The binder covers a mostly helical surface of a LuxR C-terminal-related transcriptional regulator from Actinomycetota, where charged side chains sit among leucines and tyrosines and the patch spills onto neighboring loops. The binder is an antibody Fv. All structures and outcomes here are computed, so every binding call is a prediction from a modeled interface rather than a measurement.

Target: MPEPLLEPLSESETRLLRYLPTNLSVPEIAEELYVAASTAKTHVKHIYGKLGVHSRAEAVERARALGLLAPSSLERR

Starting design: VH: EVQLVESGGGLVQPGGSLRLSCAASGFTYSPLSMHWVRQAPGKGLEWVASIRMIDGITYYADSVKGRFTISADTSKNTAYLQMNSLRAEDTAVYYCARTDYYEYTGRLRYYWGQGTLVTVSS VL: DIQMTQSPSSLSASVGDRVTITCRASQSIDNSLAWYQQKPGKAPKLLIYSASKLQSGVPSRFSGSRSGTDFTLTISSLQPEDFATYYCQQRYRPPPTFGQGTKVEIK

H: and L: mark the binder's heavy and light chains, and unprefixed residues belong to the target. Numbering runs sequentially along each chain, without an antibody scheme. Each round modifies the template, meaning the best design so far.

## Round 1

On this prediction, changing H:Glu103 to Gly would make binding stronger. Neither side chain holds a steady target contact from this CDR-H3 position, so contacts don't explain the gain. Altered loop flexibility or the loss of a negative charge might. The substitution enters the template.

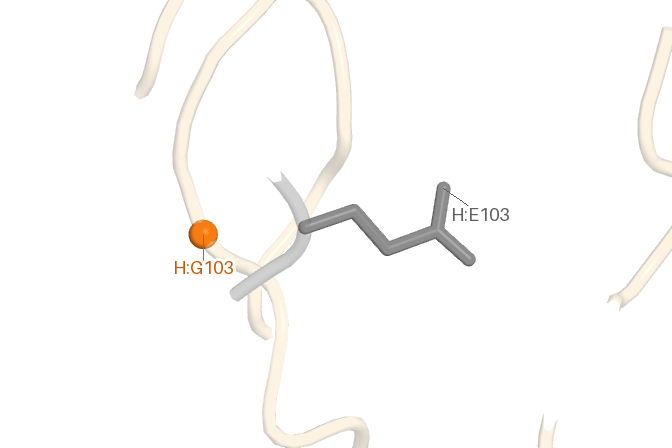
H:Glu103 to Gly, with no target residue close enough to draw; close-ups show old side chains in gray, new ones in orange and target residues in blue. Each close-up shows one of several predicted models, with close polar atoms joined by dashes; the text goes by what most predictions agree on, which may be fewer bonds.

## Round 2

After H:Tyr29 to Glu, H:Tyr59 to Phe, H:Thr99 to Tyr and H:Tyr102 to Leu, the binder is predicted to bind far more loosely. The model cannot place it reliably. In the template, H:Tyr29 of CDR-H1 rests against Glu75, so a glutamate there may be repelled, though any of the four could be responsible. The template stays.

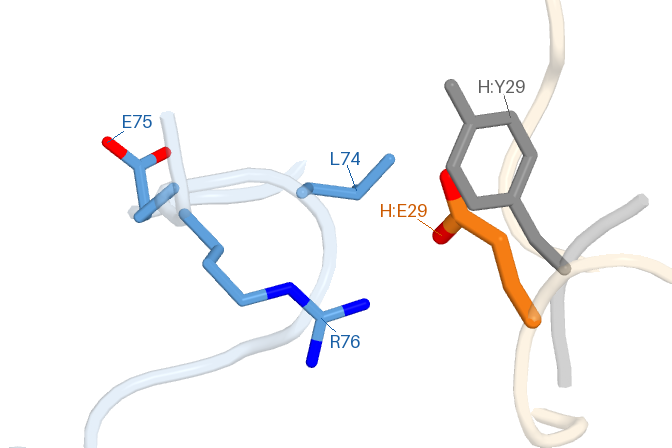
H:Tyr29 to Glu, with Leu74, Glu75 and Arg76.

## Round 3

Substitute H:Arg52 to Ala, H:Tyr101 to Phe, L:Ser32 to Tyr and L:Tyr49 to Asn, and predicted binding is greatly diminished. No dependable pose emerges. H:Arg52 in CDR-H2 and H:Tyr101 in CDR-H3 hydrogen-bond to the backbones of Glu32 and Leu74, respectively, and their replacements lack polar side chains. A tyrosine at L:32 might also crowd Glu31. The set is dropped.

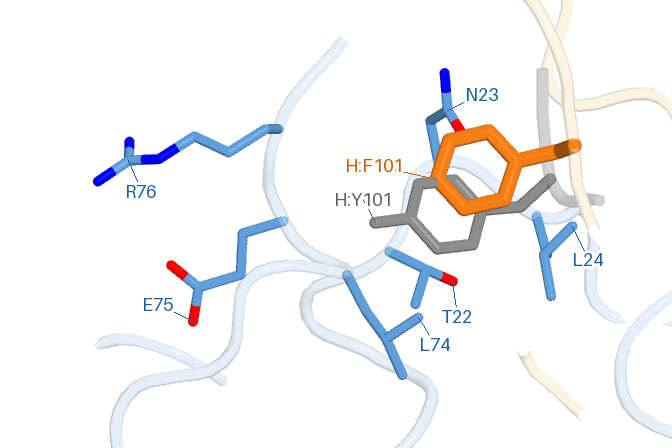
H:Tyr101 to Phe, with Thr22, Asn23, Leu24 and Leu74 through Arg76.

## Round 4

In the variant with H:Ser33 to Ala, H:Thr99 to Leu, H:Tyr101 to Met and L:Ser32 to Thr, predicted recognition of the target is much poorer. Its placement is uncertain. Alanine cannot make the hydrogen bond that H:Ser33 of CDR-H1 offers Glu32, and leucine puts a greasy group near the same carboxylate. Either could hurt, but neither is tested alone. Nothing carries forward.

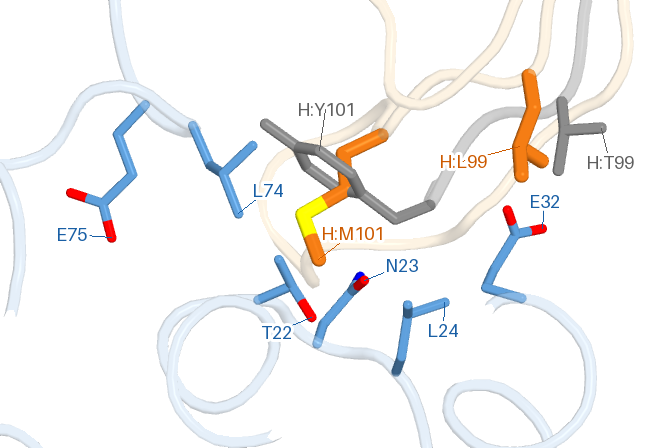
H:Tyr101 to Met and H:Thr99 to Leu, overlaid on the earlier pose near Thr22, Asn23, Leu24 and Glu32.

## Round 5

For binding to the target, combining H:Leu32 to Tyr, H:Asp55 to Ser, H:Tyr59 to Arg and H:Thr99 to Pro is predicted to be highly detrimental. The model finds no convincing arrangement. H:Leu32 nestles among Tyr19, Leu24 and Glu32, where tyrosine may be too large. In CDR-H2, the set also removes the charge that pairs H:Asp55 with Arg15 and the ring that meets Tyr34. The template is unchanged.

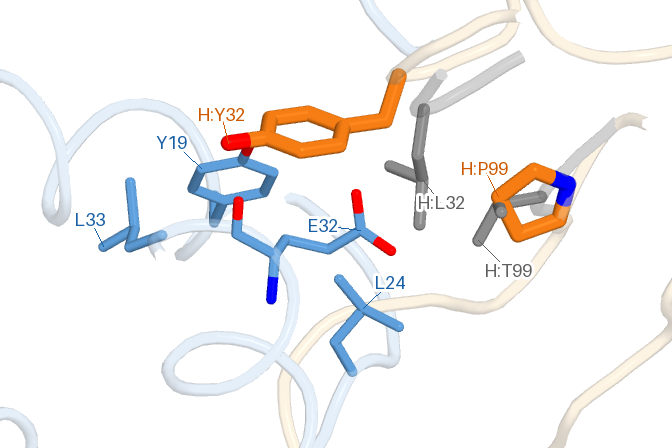
H:Leu32 to Tyr and H:Thr99 to Pro, overlaid on the earlier pose with Tyr19, Leu24, Glu32 and Leu33.

## Round 6

On this prediction, H:Tyr101 to Glu, L:Ser32 to Asp, L:Tyr92 to Leu and L:Arg93 to Gln would make binding far weaker. The pose is too uncertain to read. L:Ser32 in CDR-L1 lies against Glu31, so aspartate would bring like charges together. The whole set makes the binder more negative, plausibly a poor match for the target's glutamates, and it is discarded.

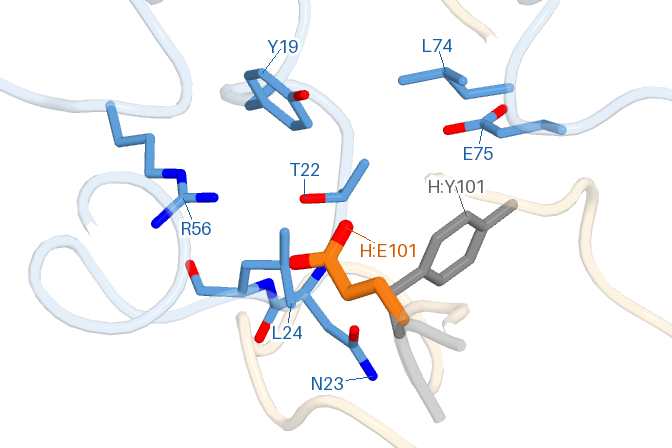
H:Tyr101 to Glu, overlaid on the earlier pose near Thr22, Asn23, Leu24 and Leu74.

## Round 7

After H:Tyr29 to Ala, H:Ser30 to Gly, L:Arg91 to Thr and L:Pro94 to Phe, the binder is expected to bind much more loosely. No trustworthy complex results. Threonine cannot reproduce the salt bridge from L:Arg91 in CDR-L3 to Glu31. The packing of L:Pro94 against Tyr34 and H:Tyr29 against Glu75 is also at stake, so the cause stays open. The template holds.

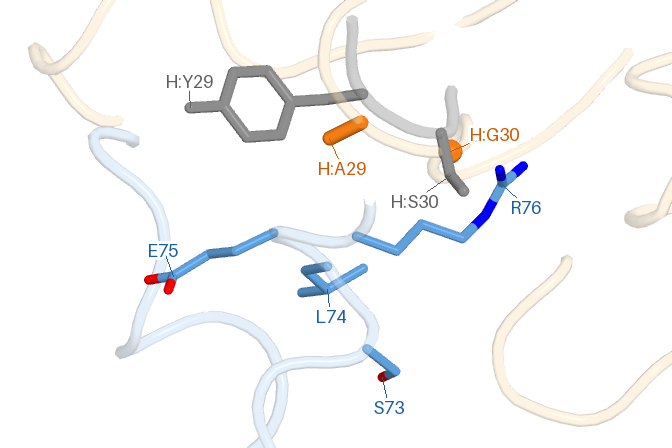
H:Tyr29 to Ala and H:Ser30 to Gly, overlaid on the earlier pose with Ser73 through Arg76.

## Round 8

Substitute H:Thr99 to Val, H:Tyr102 to Asp, L:Ser32 to Ala and L:Tyr92 to Arg, and predicted binding is diminished. L:Ala32 keeps the contact with Glu31, and L:Arg92 reaches Val35 as well as Ala36. In CDR-H3, however, positions 99 and 102 lose their faint contacts with Glu32 and Asn23, and H:Tyr110 loses its hydrogen bond to Glu31. Those losses may outweigh the added packing, which includes H:Leu108 against Leu24. The set is not kept.

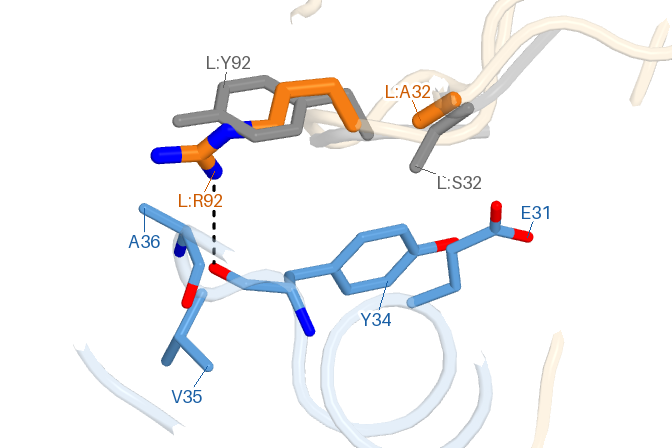
L:Tyr92 to Arg and L:Ser32 to Ala, with Glu31, Tyr34, Val35 and Ala36.

## Round 9

In the variant with H:Ile54 to Val, H:Thr99 to Arg, L:Tyr92 to Arg and L:Pro96 to Leu, predicted recognition is better. H:Thr99 only grazed Glu32, whereas the long, positive arginine forms salt bridges with Glu28, Glu31 and Glu32. H:Arg109 also pairs with Glu28.

H:Val54 keeps the backbone hydrogen bond to Arg18 and trades contact with Arg15 for Leu74. In CDR-L3, L:Arg92 hydrogen-bonds to the Tyr34 backbone, and L:Leu96 makes fuller contact with that residue than proline did. Charge matching is an attractive explanation, but the credit belongs to the group. All four join the template.

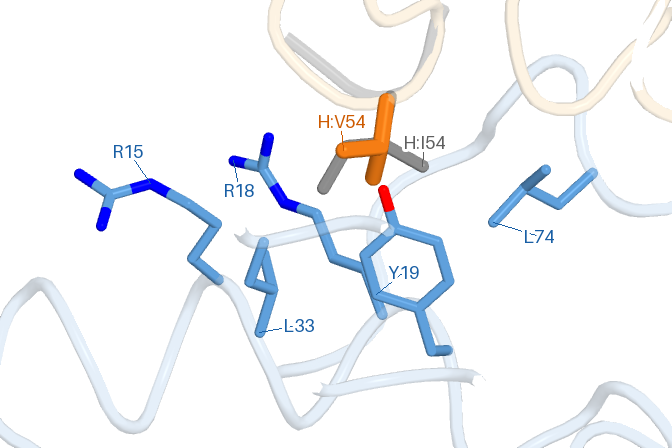
H:Ile54 to Val, with Arg15, Arg18, Tyr19, Leu33 and Leu74.

## Round 10

For binding to the target, L:Asn31 to Thr is predicted to be roughly neutral. This CDR-L1 position has no lasting target contact with either small polar residue, which fits the result. The template keeps asparagine.

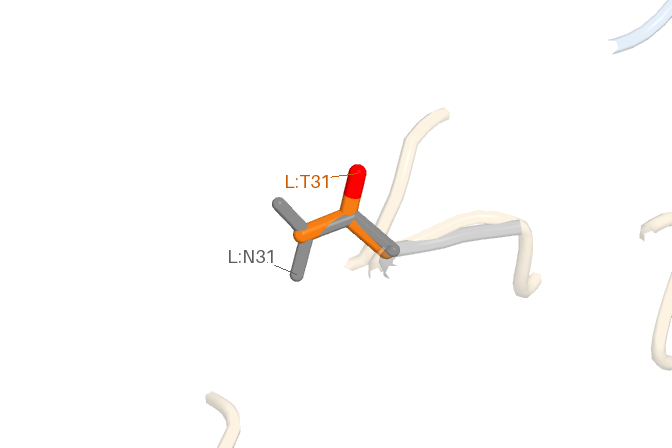
L:Asn31 to Thr, with no target residue close enough to draw.

## Round 11

On this prediction, H:Asp55 to Pro, H:Tyr59 to Leu, H:Arg109 to Asn and L:Tyr49 to Thr would make binding far weaker. H:Pro55 still touches Arg15 but cannot form a salt bridge, and H:Asn109 lets go of Glu28, although L:Lys53 picks it up. H:Leu59 still meets Tyr34.

The hydrogen bonds from H:Arg52 to Glu32 and H:Val54 to Arg18 disappear too, as does H:Val54's contact with Tyr19. Proline may be distorting CDR-H2. The template stands.

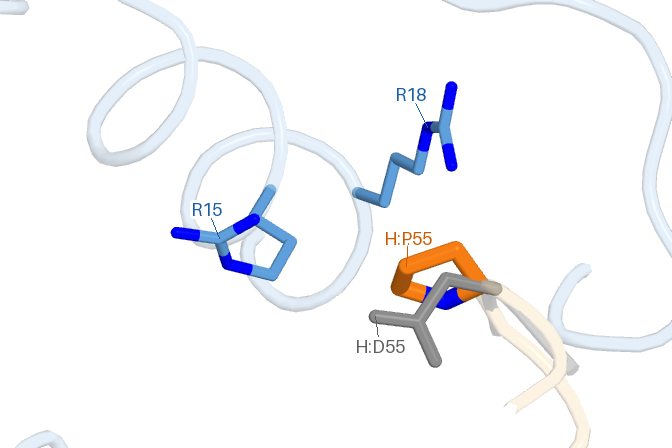
H:Asp55 to Pro, with Arg15 and Arg18.

## Round 12

After L:Ser50 to Asp, the binder is predicted to bind more loosely. The CDR-L2 serine sits at the edge of Glu28 and Glu31, while aspartate only brushes Pro27. Repulsion from the glutamates is a reasonable inference, and new contacts from H:Ser33 to Glu32 and H:Arg99 to Leu24 apparently don't compensate. Serine stays.

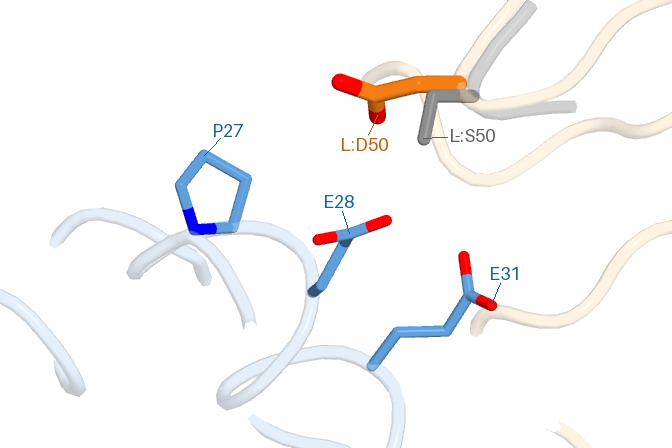
L:Ser50 to Asp, with Pro27, Glu28 and Glu31.

## Round 13

Substitute H:Ser50 to Tyr, H:Asp55 to Arg, H:Tyr102 to Phe and H:Arg109 to Tyr, and predicted binding is sharply diminished. The model settles on no reliable pose. H:Arg55 would face Arg15 with the same charge, and H:Tyr109 cannot form the salt bridge to Glu28. Added bulk at H:50, near Tyr34, may contribute. None is retained.

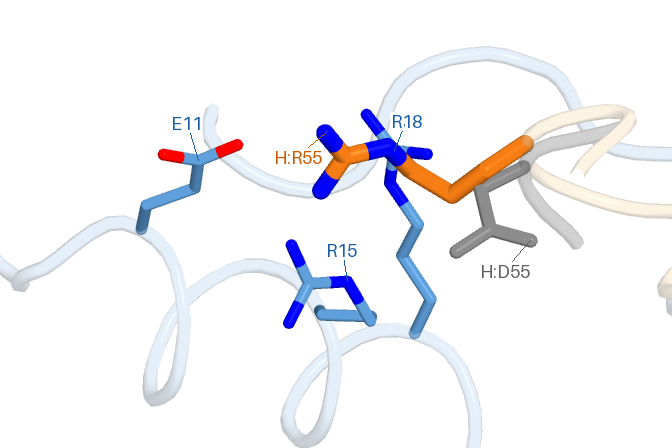
H:Asp55 to Arg, overlaid on the earlier pose with Glu11, Arg15 and Arg18.

## Round 14

In the variant with H:Arg99 to Thr, H:Gly103 to Glu, L:Arg92 to Phe and L:Leu96 to Pro, predicted recognition is far poorer. Three of these restore starting residues. The H:99 salt bridges vanish, Glu28 passes from H:Arg109 to L:Lys53, and L:Phe92 and L:Pro96 only skim Tyr34. This supports the earlier gains collectively without separating them. The template remains.

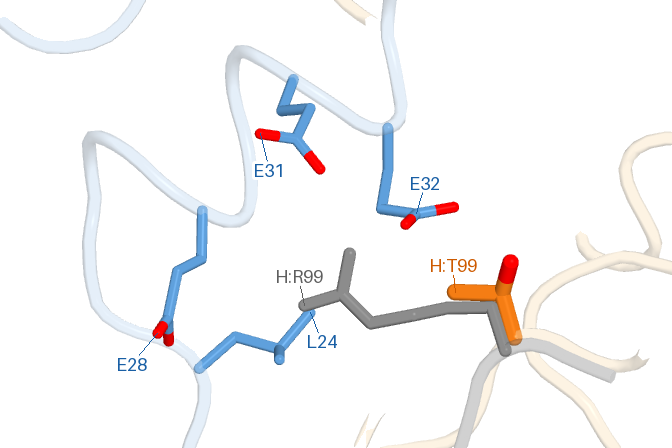
H:Arg99 to Thr, with Leu24, Glu28, Glu31 and Glu32.

## Round 15

For binding to the target, H:Tyr29 to Gln, H:Val54 to Asp, H:Asp55 to Tyr and L:Arg91 to Tyr together are predicted to be very detrimental. The complex cannot be modeled with confidence. Both tyrosines replace salt-bridge partners, those of Arg15 and Glu31, and H:Asp54 puts a charge where valine lies against Arg18, Tyr19 and Leu74. Any of these might explain the predicted loss, and the set is dropped.

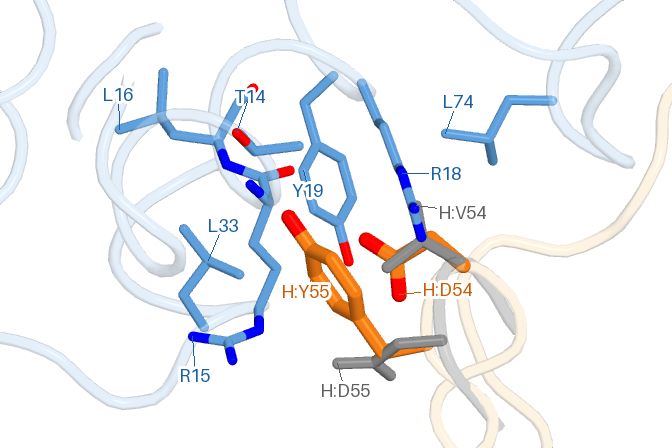
H:Asp55 to Tyr and H:Val54 to Asp, overlaid on the earlier pose near Arg15, Arg18, Tyr19 and Leu74.

## Round 16

On this prediction, H:Ser30 to Ile, H:Pro31 to Val, H:Ile57 to Asp and L:Arg92 to Phe would make binding stronger. L:Phe92 gives up the hydrogen bond to Tyr34 and lies against Ala36. The heavy-chain substitutions, in CDR-H1 and CDR-H2, offer only a light touch from H:Val31 to Leu74.

Elsewhere, H:Asp55 adds packing with Arg15, and H:Tyr101 gains packing and a backbone hydrogen bond at Asn23. Yet H:Arg99 and H:Arg109 both release Glu28, and L:Ser32 loses a hydrogen bond to Glu31, so contacts don't clearly explain the gain. All four enter the template. L:Phe92 also appeared in round 14, a reminder that a group's result is no verdict on each member.

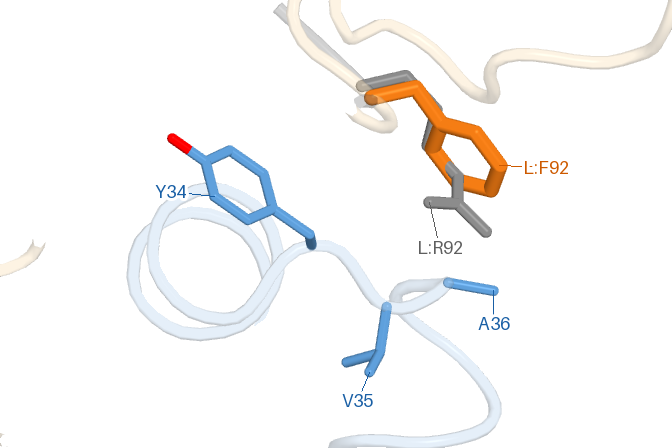
L:Arg92 to Phe, with Tyr34, Val35 and Ala36.

## Round 17

After H:Thr28 to Tyr, L:Asp30 to Phe, L:Ser50 to Thr and L:Leu96 to Gly, the binder is expected to bind far more loosely. Its position becomes uncertain. L:Asp30 in CDR-L1 touches Ala36 and hydrogen-bonds to the Ala37 backbone, a bond a phenyl ring cannot make. Glycine also removes the side chain that L:96 sets against Tyr34. Both are plausible causes, and the template is kept.

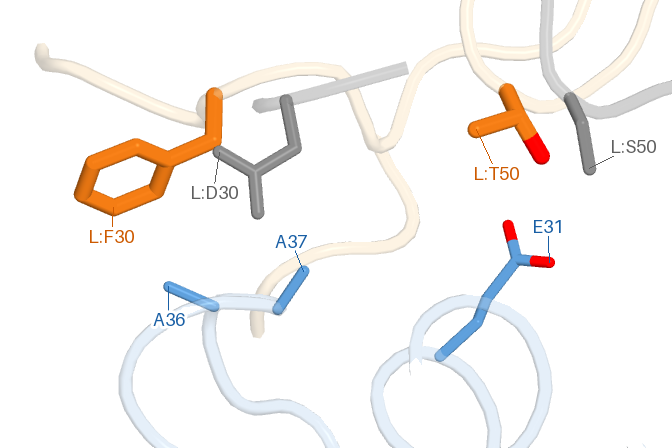
L:Asp30 to Phe and L:Ser50 to Thr, with Glu31, Ala36 and Ala37.

## Round 18

Substitute H:Tyr101 to Ser, and predicted binding is about preserved. Tyrosine covers Thr22, Asn23 and Leu24 and hydrogen-bonds to the Asn23 backbone. Serine makes only glancing contacts, while L:Ser32 regains its hydrogen bond to Glu31. The ring seems dispensable here, which cautions against blaming this position for rounds 3, 4 and 6. The template keeps tyrosine.

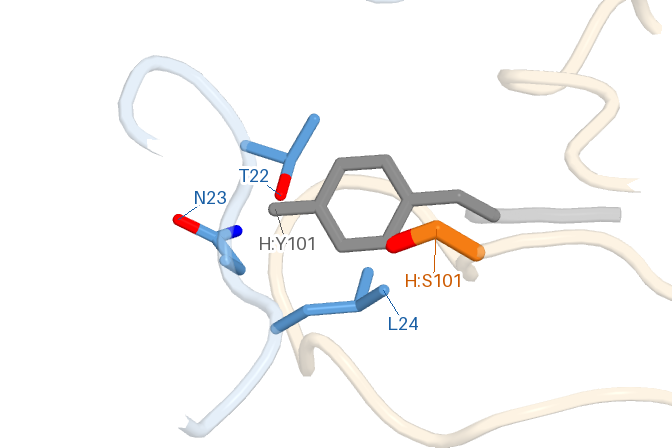
H:Tyr101 to Ser, with Thr22, Asn23 and Leu24.

## What the target wants

The best design is the round 16 template, which has a confidently modeled interface and is predicted to bind far better than the start.

Final design: VH: EVQLVESGGGLVQPGGSLRLSCAASGFTYIVLSMHWVRQAPGKGLEWVASIRMVDGDTYYADSVKGRFTISADTSKNTAYLQMNSLRAEDTAVYYCARRDYYGYTGRLRYYWGQGTLVTVSS VL: DIQMTQSPSSLSASVGDRVTITCRASQSIDNSLAWYQQKPGKAPKLLIYSASKLQSGVPSRFSGSRSGTDFTLTISSLQPEDFATYYCQQRFRPPLTFGQGTKVEIK

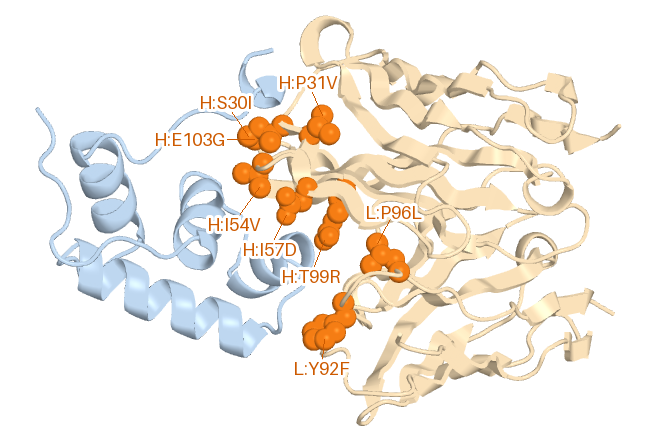
The final complex, with the target pale blue, the binder pale orange and side chains that differ from the start as orange spheres.

The predictions favor matched charges: arginines at H:99 and L:91 facing Glu31, with H:Arg99 also reaching Glu32, and aspartate at H:55 facing Arg15. Around these they favor nonpolar packing, with H:Leu32 and H:Leu108 against Leu24, H:Val54 against Tyr19, L:Phe92 against Ala36, and H:Tyr59, L:Pro94 and L:Leu96 around Tyr34. Backbone hydrogen bonds link H:Arg52 to Glu32, H:Val54 to Arg18 and L:Asp30 to Ala37. Most of this evidence comes from contacts and grouped substitutions, so individual contributions remain uncertain.

Single substitutions favor glycine over glutamate at H:103, tolerate threonine at L:31 and serine at H:101, and disfavor aspartate at L:50. The predictions suggest avoiding new negative charge near Glu28, Glu31 and Glu32, and leaving H:Asp55 and L:Arg91 in place, since every set that replaces either is predicted to bind far more weakly.